User: The target is flagellar FliJ protein from Tibeticola: MTSATAILRRAATFEKLRADADAEQQRLARLLKAHQDTASDARRKLEQLQVYRAEYLERMRALEAQPGRWGEVRGMRAFLLRLDEAIRAQEAEVDRTRAAVDQATGAWTQARQRVMAFDQLSERQREELRALAVQEGRRELQEWSALAATGDGSLSRPAPL
The starting binder is a nanobody: QVQLQESGGGLVQAGGSLRLSCAASGRTDGINVMAWFRQTPGKEREFVAAIILDLNLALYADSVKGRLTISRGNAKNTVSLQMNVLKPDDTAVYYCAAMDISGDRLEFYWGQGTQVTVSS

Predicted structure:
């Protein structure tokens, strides 16, 4: 088995591994995007809830200043208590979705690094093959030159590439 | 003015289900929250559930979480309260409420109430 045959076999193996790693990287990129969209939506919802809470609290304070509105004040206080619970739950959701983005980013980054590693391994095999081809061509030329210098025409000339 | 029309009350056995509906009519363009309250004789009205309409966000009292579901109805400014696994303690008059914060003051509107009776 020639060295060129072994180099070509390794290069083909690394290219297959790169293609598989690239498919996984693309899958993880889609998942990362989905997590990023979910995190953005969660943050937007929290901001909306915080705006509404501020508006309702302002109106409740104005209502508290009016005599005879006590039942409505009690109802609004009960509502605001539940809104505060929803805001706390949404804060936890924002934290959860941020953590999911961080994890998906890590997974995507590792998959990208694998693609790059197999690309580098495949390119090293191609560089080795090119170096071997140059070395073999130079050796053939040196043999031809040595025979020409001695006057012995019995050796074969290098075939053109 | 805003008018609230409730429907769907009645008598049901414990463990059963009912669906209440409420529709708001009149000047409804400032209504942003619709809610359900309930009252038993001799007690104050208590909060049951609310929905912030433009966020489609439901809020519940602890006593009803997991059993009651508030949702928007098909028509504009309509809500419903799906009541499952009903208990005798759920017996009350159920009132629809609407909150309008479009002006300088909070306006609260109440329906006439619908009776829910849960027998053991």
């Amino acid at each position: 088995m020639t060295s060129a045959t072994a180099i070509l076999r390794r290069a083909a193996t690394f290219e297959k591994l790169r293609a598989d790693a690239d498919a996984e990287q693309q899958r993880l990129a889609r998942l990362l995007k989905a997590h990023q969209d979910t995190a953005s939506d969660a943050r937007r919802k929290l901001e909306q809830l915080q705006v509404y809470r501020a508006e309702y609290l302002e109106r409740m304070r104005a209502l508290e200043a009016q005599p005879g509105r006590w039942g409505e004040v009690r109802g609004m206080r009960a509502f605001l208590l539940r809104l505060d619970e929803a805001i706390r739950a949404q804060e936890a959701e924002v934290d959860r979705t941020r953590a999911a983005v961080d994890q998906a980013t890590g997974a995507w980054t590792q998959a990208r690094q694998r693609v790059m590693a197999f690309d580098q391994l495949s390119e090293r095999q191609r560089e080795e093959l090119r170096a071997l081809a140059v070395q073999e061509g130079r050796r053939e030329l040196q043999e031809w030159s040595a025979l020409a210098a001695t006057g012995d025409g019995s050796l074969s000339r290098p075939a053109p590439l | 003015q805003v008018q609230l029309q409730e429907s769907g009350g009645g008598l049901v056995q414990a463990g059963g289900s009912l669906r209440l509906s409420c529709a708001a009519s009149g000047r409804t363009d400032g209504i942003n929250v619709m809610a359900w309250f309930r009252q038993t004789p001799g007690k104050e009205r208590e909060f049951v559930a609310a929905i912030i309409l433009d966020l489609n966000l439901a809020l519940y009292a602890d006593s009803v979480k997991g059993r009651l579901t508030i949702s928007r109805g098909n028509a504009k400014n309509t809500v419903s309260l799906q009541m499952n696994v009903l208990k005798p303690d759920d017996t009350a008059v159920y009132y629809c409420a609407a909150m309008d914060i479009s002006g300088d003051r909070l306006e609260f509107y109440w329906g006439q109430g619908t009776q829910v009776t849960v027998s053991s």
Where does it sit?

Advisor: On a mostly helical surface, where target Y52, Y56, M76 and F79 offer hydrophobic packing, bordered by charged R59, E72, R74, R82 and E85. All structures and binding effects here are computed and would need testing in the lab. Numbering is sequential along each chain, not an antibody scheme. Mutations are always in the binder, and each variant is compared with the template, the best design so far.

User: Would I101M+R105T+F108L tighten or loosen the grip?

Advisor: Tighten it, the prediction says. In CDR3, M101 keeps the backbone hydrogen bond to target R59 and packs on Y52 in place of E55, while L108 still meets target E72. T105 gives up a hydrogen bond to target Q66 but removes a positive charge near R69, possibly easing repulsion. All three enter the template, with no way to divide the credit.

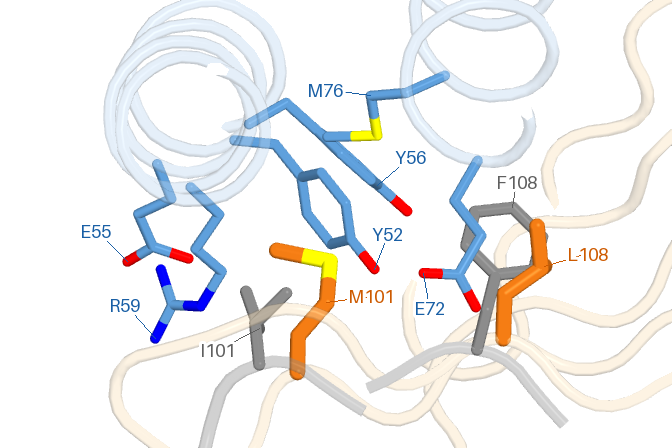
I101M and F108L near target Y52, Y56, R59 and E72, with old side chains gray, new ones orange and target residues blue. Each close-up shows one of several predicted models, with close polar atoms joined by dashes; the text goes by what most predictions agree on, which may be fewer bonds.

User: Is V33S+L108I likely to gain or lose affinity?

Advisor: Likely to gain. In CDR1, S33 trades packing on target Y52 and F79 for a hydrogen bond to Y52. I108 reaches target M76 as well as E72, so its branched shape may fit better. Both are carried forward.

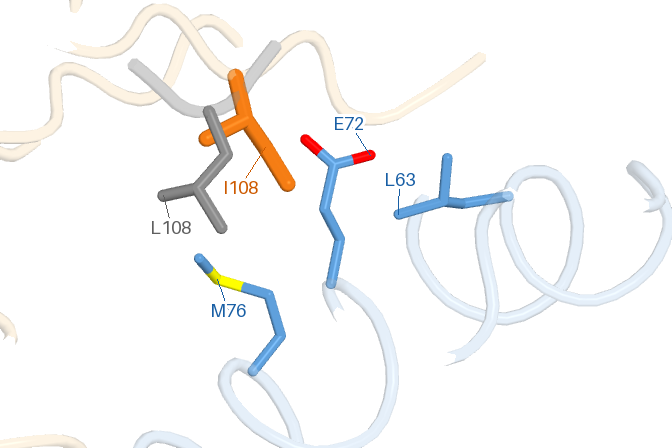
L108I beside target L63, E72 and M76.

User: What's L59Q+D104G+I108M likely to do to binding?

Advisor: Likely diminish it greatly. The nanobody is modelled elsewhere, with Q59 at target L141 and S145, M108 at W144, and G104 making no steady contact. Binder L59, in CDR2, normally packs on target F79, R82 and L83, and a polar replacement may weaken that anchor.

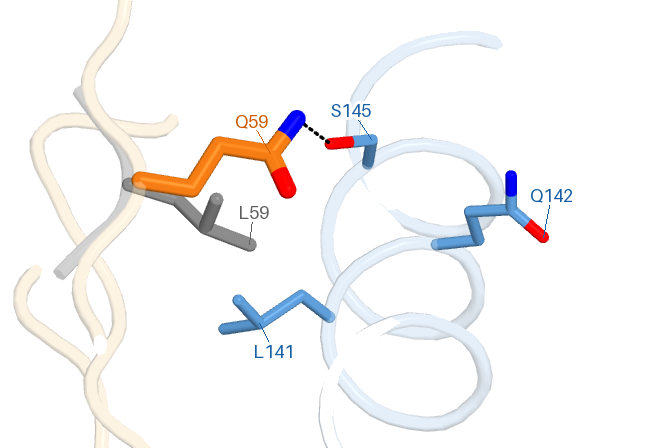
L59Q in a superposed view with target L141, Q142 and S145.

User: Can I order L59E+I108V without losing binding?

Advisor: No, predicted binding drops sharply, and no reliable pose emerges. Glutamate would put a charge against target F79 and L83, and the shorter valine might not reach M76, though both explanations are inferences.

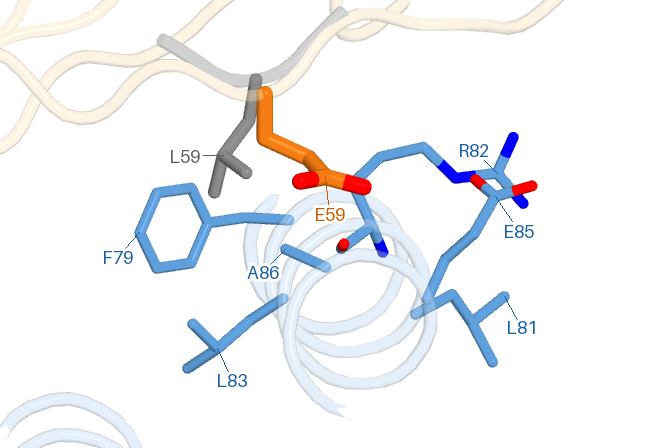
L59E overlaid on the template's pose near target F79, R82, L83 and E85.

User: Hypothetically, would L59I+I108S make the binder worse or better?

Advisor: Much worse, by prediction, with no dependable placement. Isoleucine stays hydrophobic but branches closer to the backbone, while serine removes most of the side chain that meets target E72 and M76. Either could be responsible.

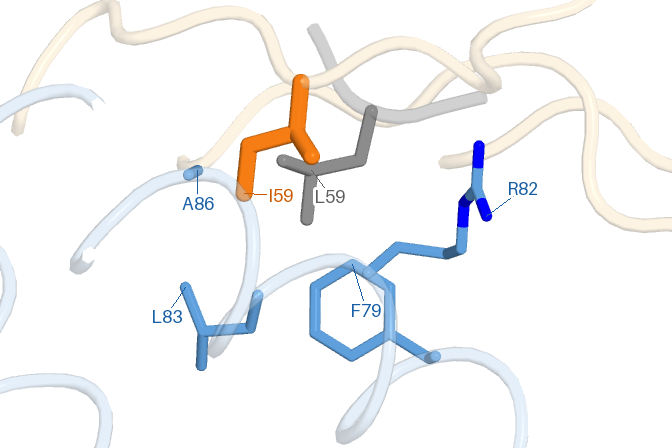
L59I with target F79, R82, L83 and A86.

User: Does L59Y+T105S give a better or a worse binder?

Advisor: A far worse predicted binder, whose position is uncertain. Tyrosine may be too bulky for leucine's place against target F79 and L83, and serine lacks the methyl group that may help T105 pack on target A62.

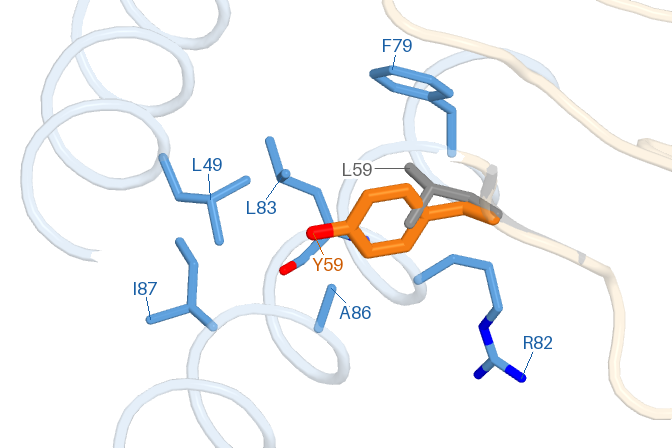
L59Y overlaid on the template's pose near target L49, F79, L83 and A86.

User: Would N32I+D104E tighten or loosen the grip?

Advisor: Loosen it considerably, in the model. I32 packs on target Y52 and Y56, where asparagine only grazed Y52, and E104 loses aspartate's faint contact with target R59 and A62. Binder S33 shifts its hydrogen bond from Y52 to Y56, and binder I52 leaves F79. With gains as well as losses, the contacts don't explain so large a drop.

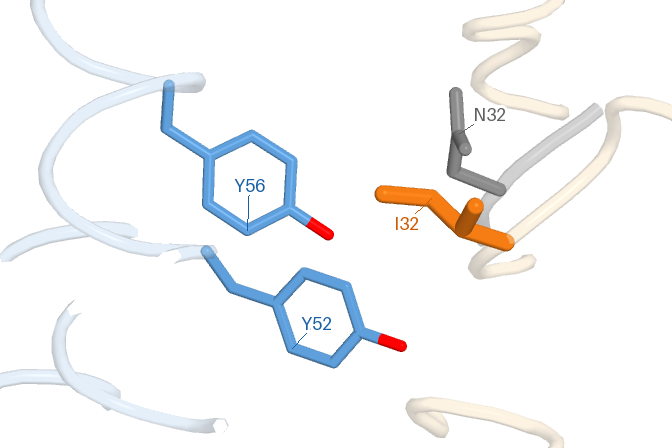
N32I beside target Y52 and Y56.

User: Should L59F+D104E+T105Q gain or lose affinity?

Advisor: It is expected to lose. F59 reaches target L49 and A86 but leaves R82, Q105 hydrogen-bonds to target Q66, and E104 remains peripheral. Meanwhile, binder I52 loses target F79 and binder K65 loses its salt bridge to E85. The larger ring may displace its neighbors.

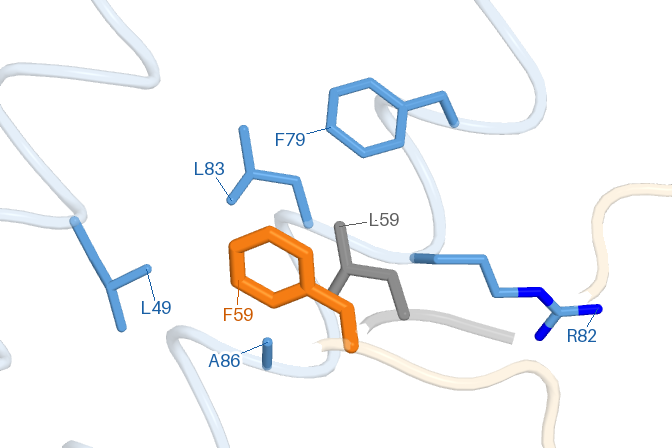
L59F among target L49, F79, R82, L83 and A86.

User: What would L57V+L106Y do to binding?

Advisor: Likely diminish it severely, with no convincing pose. Binder L57 only brushes the target, whereas L106 packs among target Y56, R59, L63 and M76 and forms a backbone hydrogen bond with R59. Crowding by tyrosine is therefore the more plausible cause.

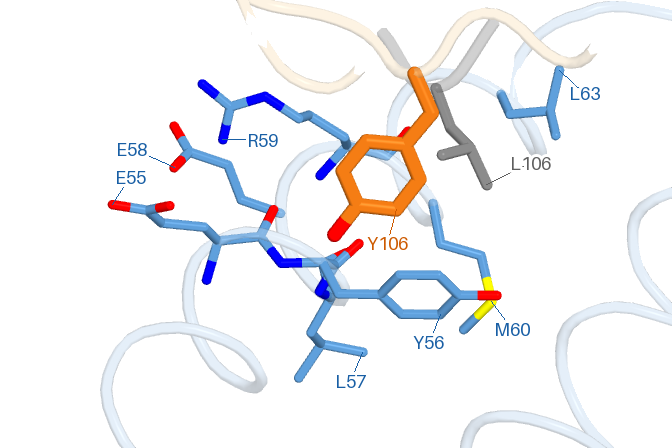
L106Y overlaid on the template's pose near target Y56, R59, M60 and L63.

User: Can I order I52R+L55A+I108R and keep binding?

Advisor: No, binding likely falls steeply, and the model settles on no pose. Charged arginines replace isoleucines that pack on target Y52 and F79, and on E72 and M76. Alanine trims the side chain lying against target Q48 and L49. Losing so much nonpolar contact is probably costly.

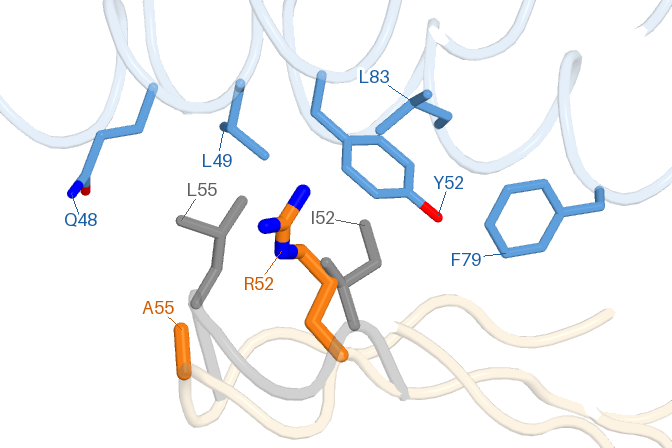
I52R and L55A overlaid on the template's pose near target Q48, L49, Y52 and F79.

User: Would N32S+L57T make it worse or better?

Advisor: Better, as computed. S32 packs on and hydrogen-bonds to target Y52, and T57 turns a glancing contact with target L49 into packing. Binder S33 also gains F79, and T105 bonds to the backbone of target L63. Smaller side chains may let the loops sit closer. Both mutations join the template.

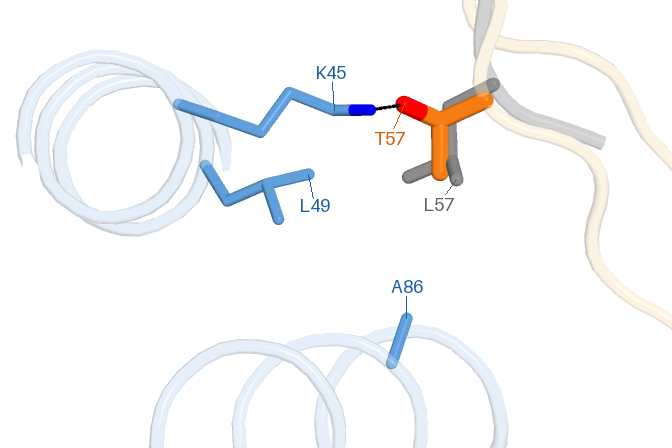
L57T near target K45, L49 and A86.

User: Is D104W+L106Q a better or a worse binder?

Advisor: A much worse one, in a prediction that yields no trustworthy pose. Glutamine brings a polar amide to leucine's place by target Y56 and M76, which probably suits it poorly. Tryptophan adds bulk at the edge, by R59 and A62, and could also contribute.

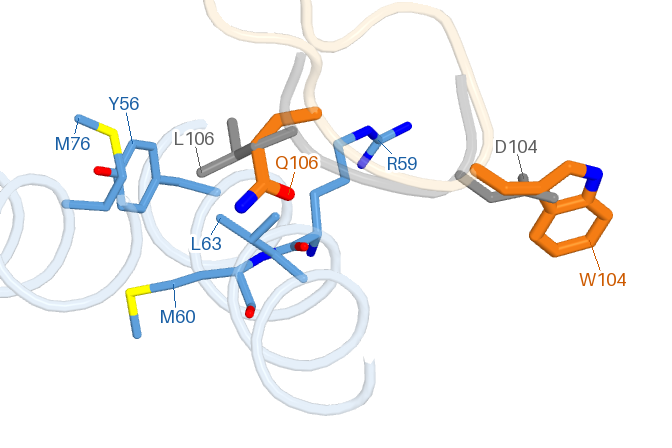
L106Q and D104W overlaid on the template's pose near target Y56, R59, L63 and M76.

User: Would I52H+L55F tighten or loosen the grip?

Advisor: Loosen it greatly, by prediction, leaving the placement unresolved. Binder I52 rests on target Y52 and F79, and binder L55 on Q48 and L49. Rigid rings, one of them polar, may not fit where these aliphatic chains do.

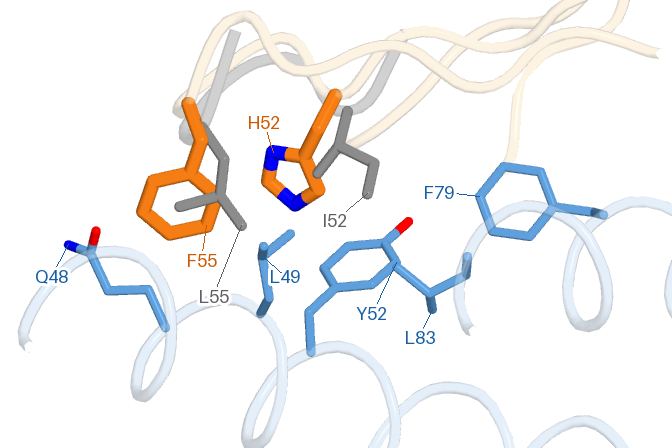
I52H and L55F overlaid on the template's pose near target Q48, L49, Y52 and F79.

User: Is L59I+D104E likely to gain or lose affinity?

Advisor: Likely to lose a lot. I59 keeps leucine's partners and adds target A86, and E104 stays marginal. However, binder F37 leaves target G75 and M76, and S33 leaves F79. That suggests poorer seating, although new contacts appear, including a salt bridge from binder E107 to target R69.

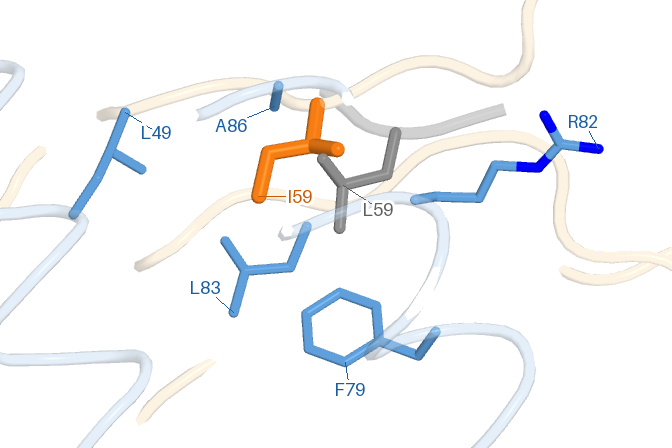
L59I among target L49, F79, R82, L83 and A86.

User: What's L59I+T105D likely to do?

Advisor: Likely diminish binding. I59 keeps the same partners, but D105 loses threonine's hydrogen bond to target L63, and binder L106 loses its backbone bond to target R59. CDR3 may be loosening, though L59I remains suspect too.

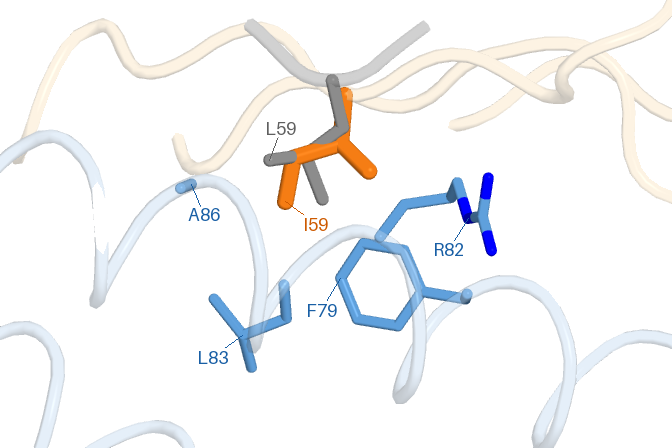
L59I beside target F79, R82, L83 and A86.

User: Can I order A58P+M101L without losing binding?

Advisor: Yes, predicted binding holds steady. Position 58 makes no lasting contact either way. L101 reproduces methionine's packing on target Y52, E55, Y56 and R59, along with the backbone bond, so either side chain seems to serve. The template is unchanged.

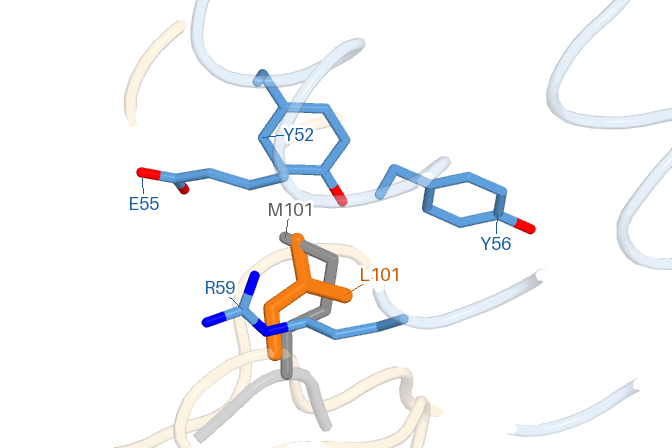
M101L against target Y52, E55, Y56 and R59.

User: Would M99I+T105Q make it worse or better?

Advisor: Neither, as modelled. I99 covers target M76 and F79 as methionine does. Q105 exchanges the bond to target L63 for one to Q66 and packs on A62, apparently an even trade. Neither mutation is adopted.

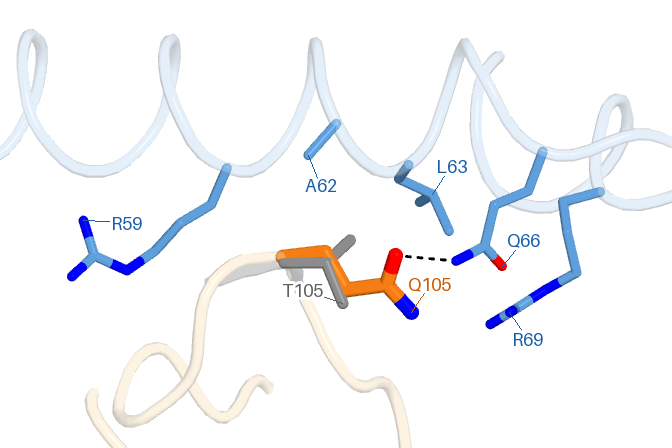
T105Q near target A62, L63, Q66 and R69.

User: Does T105G+L106Y give a better or a worse binder?

Advisor: A far worse predicted binder. The pose changes, with Y106 bonding to distant target E143 and G105 making no steady contact. Both original links to the target backbone, at L63 and R59, disappear, consistent with tyrosine fitting poorly in leucine's place.

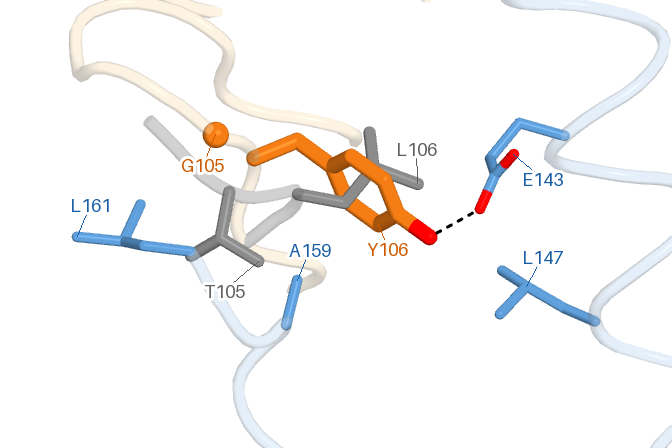
L106Y and T105G in a superposed view with target E143, L147, A159 and L161.

User: Which design comes out best, and what does this target want?

Advisor: The one carrying N32S+V33S+L57T+I101M+R105T+F108I. It is predicted to bind far better than the start, with moderate confidence in the interface: QVQLQESGGGLVQAGGSLRLSCAASGRTDGISSMAWFRQTPGKEREFVAAIILDLNTALYADSVKGRLTISRGNAKNTVSLQMNVLKPDDTAVYYCAAMDMSGDTLEIYWGQGTQVTVSS

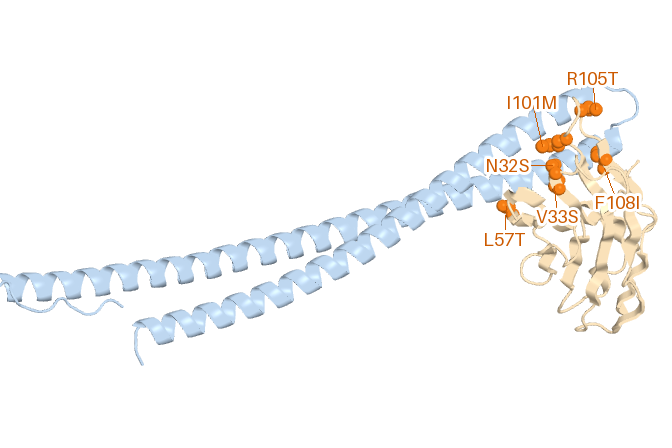
The final complex, with the target pale blue, the binder pale orange and side chains that differ from the start as orange spheres.

The predictions favor aliphatic side chains over the target's hydrophobic patch: binder I52 on Y52 and F79, L55 on L49, L59 on F79 and L83, L106 on Y56 and M76, and I108 on M76. Every variant replacing binder L59 or L106 fares worse, even with similar chemistry, though none changes either alone. Positions 99 and 101 seem more accommodating, accepting isoleucine and leucine respectively in place of methionine.

Around that core, they favor serines at binder 32 and 33 to hydrogen-bond with target Y52, threonine at 57, and neutral, polar threonine or glutamine at 105. The best design also keeps CDR3's backbone bonds to target R59, framework packing from F37 and F47, and salt bridges from binder E44, D62 and K65 to target R74, R82 and E85. They argue against putting charges, polar groups or bulky rings at the aliphatic positions, shrinking I108, or replacing D104, although that residue only ever changes alongside others.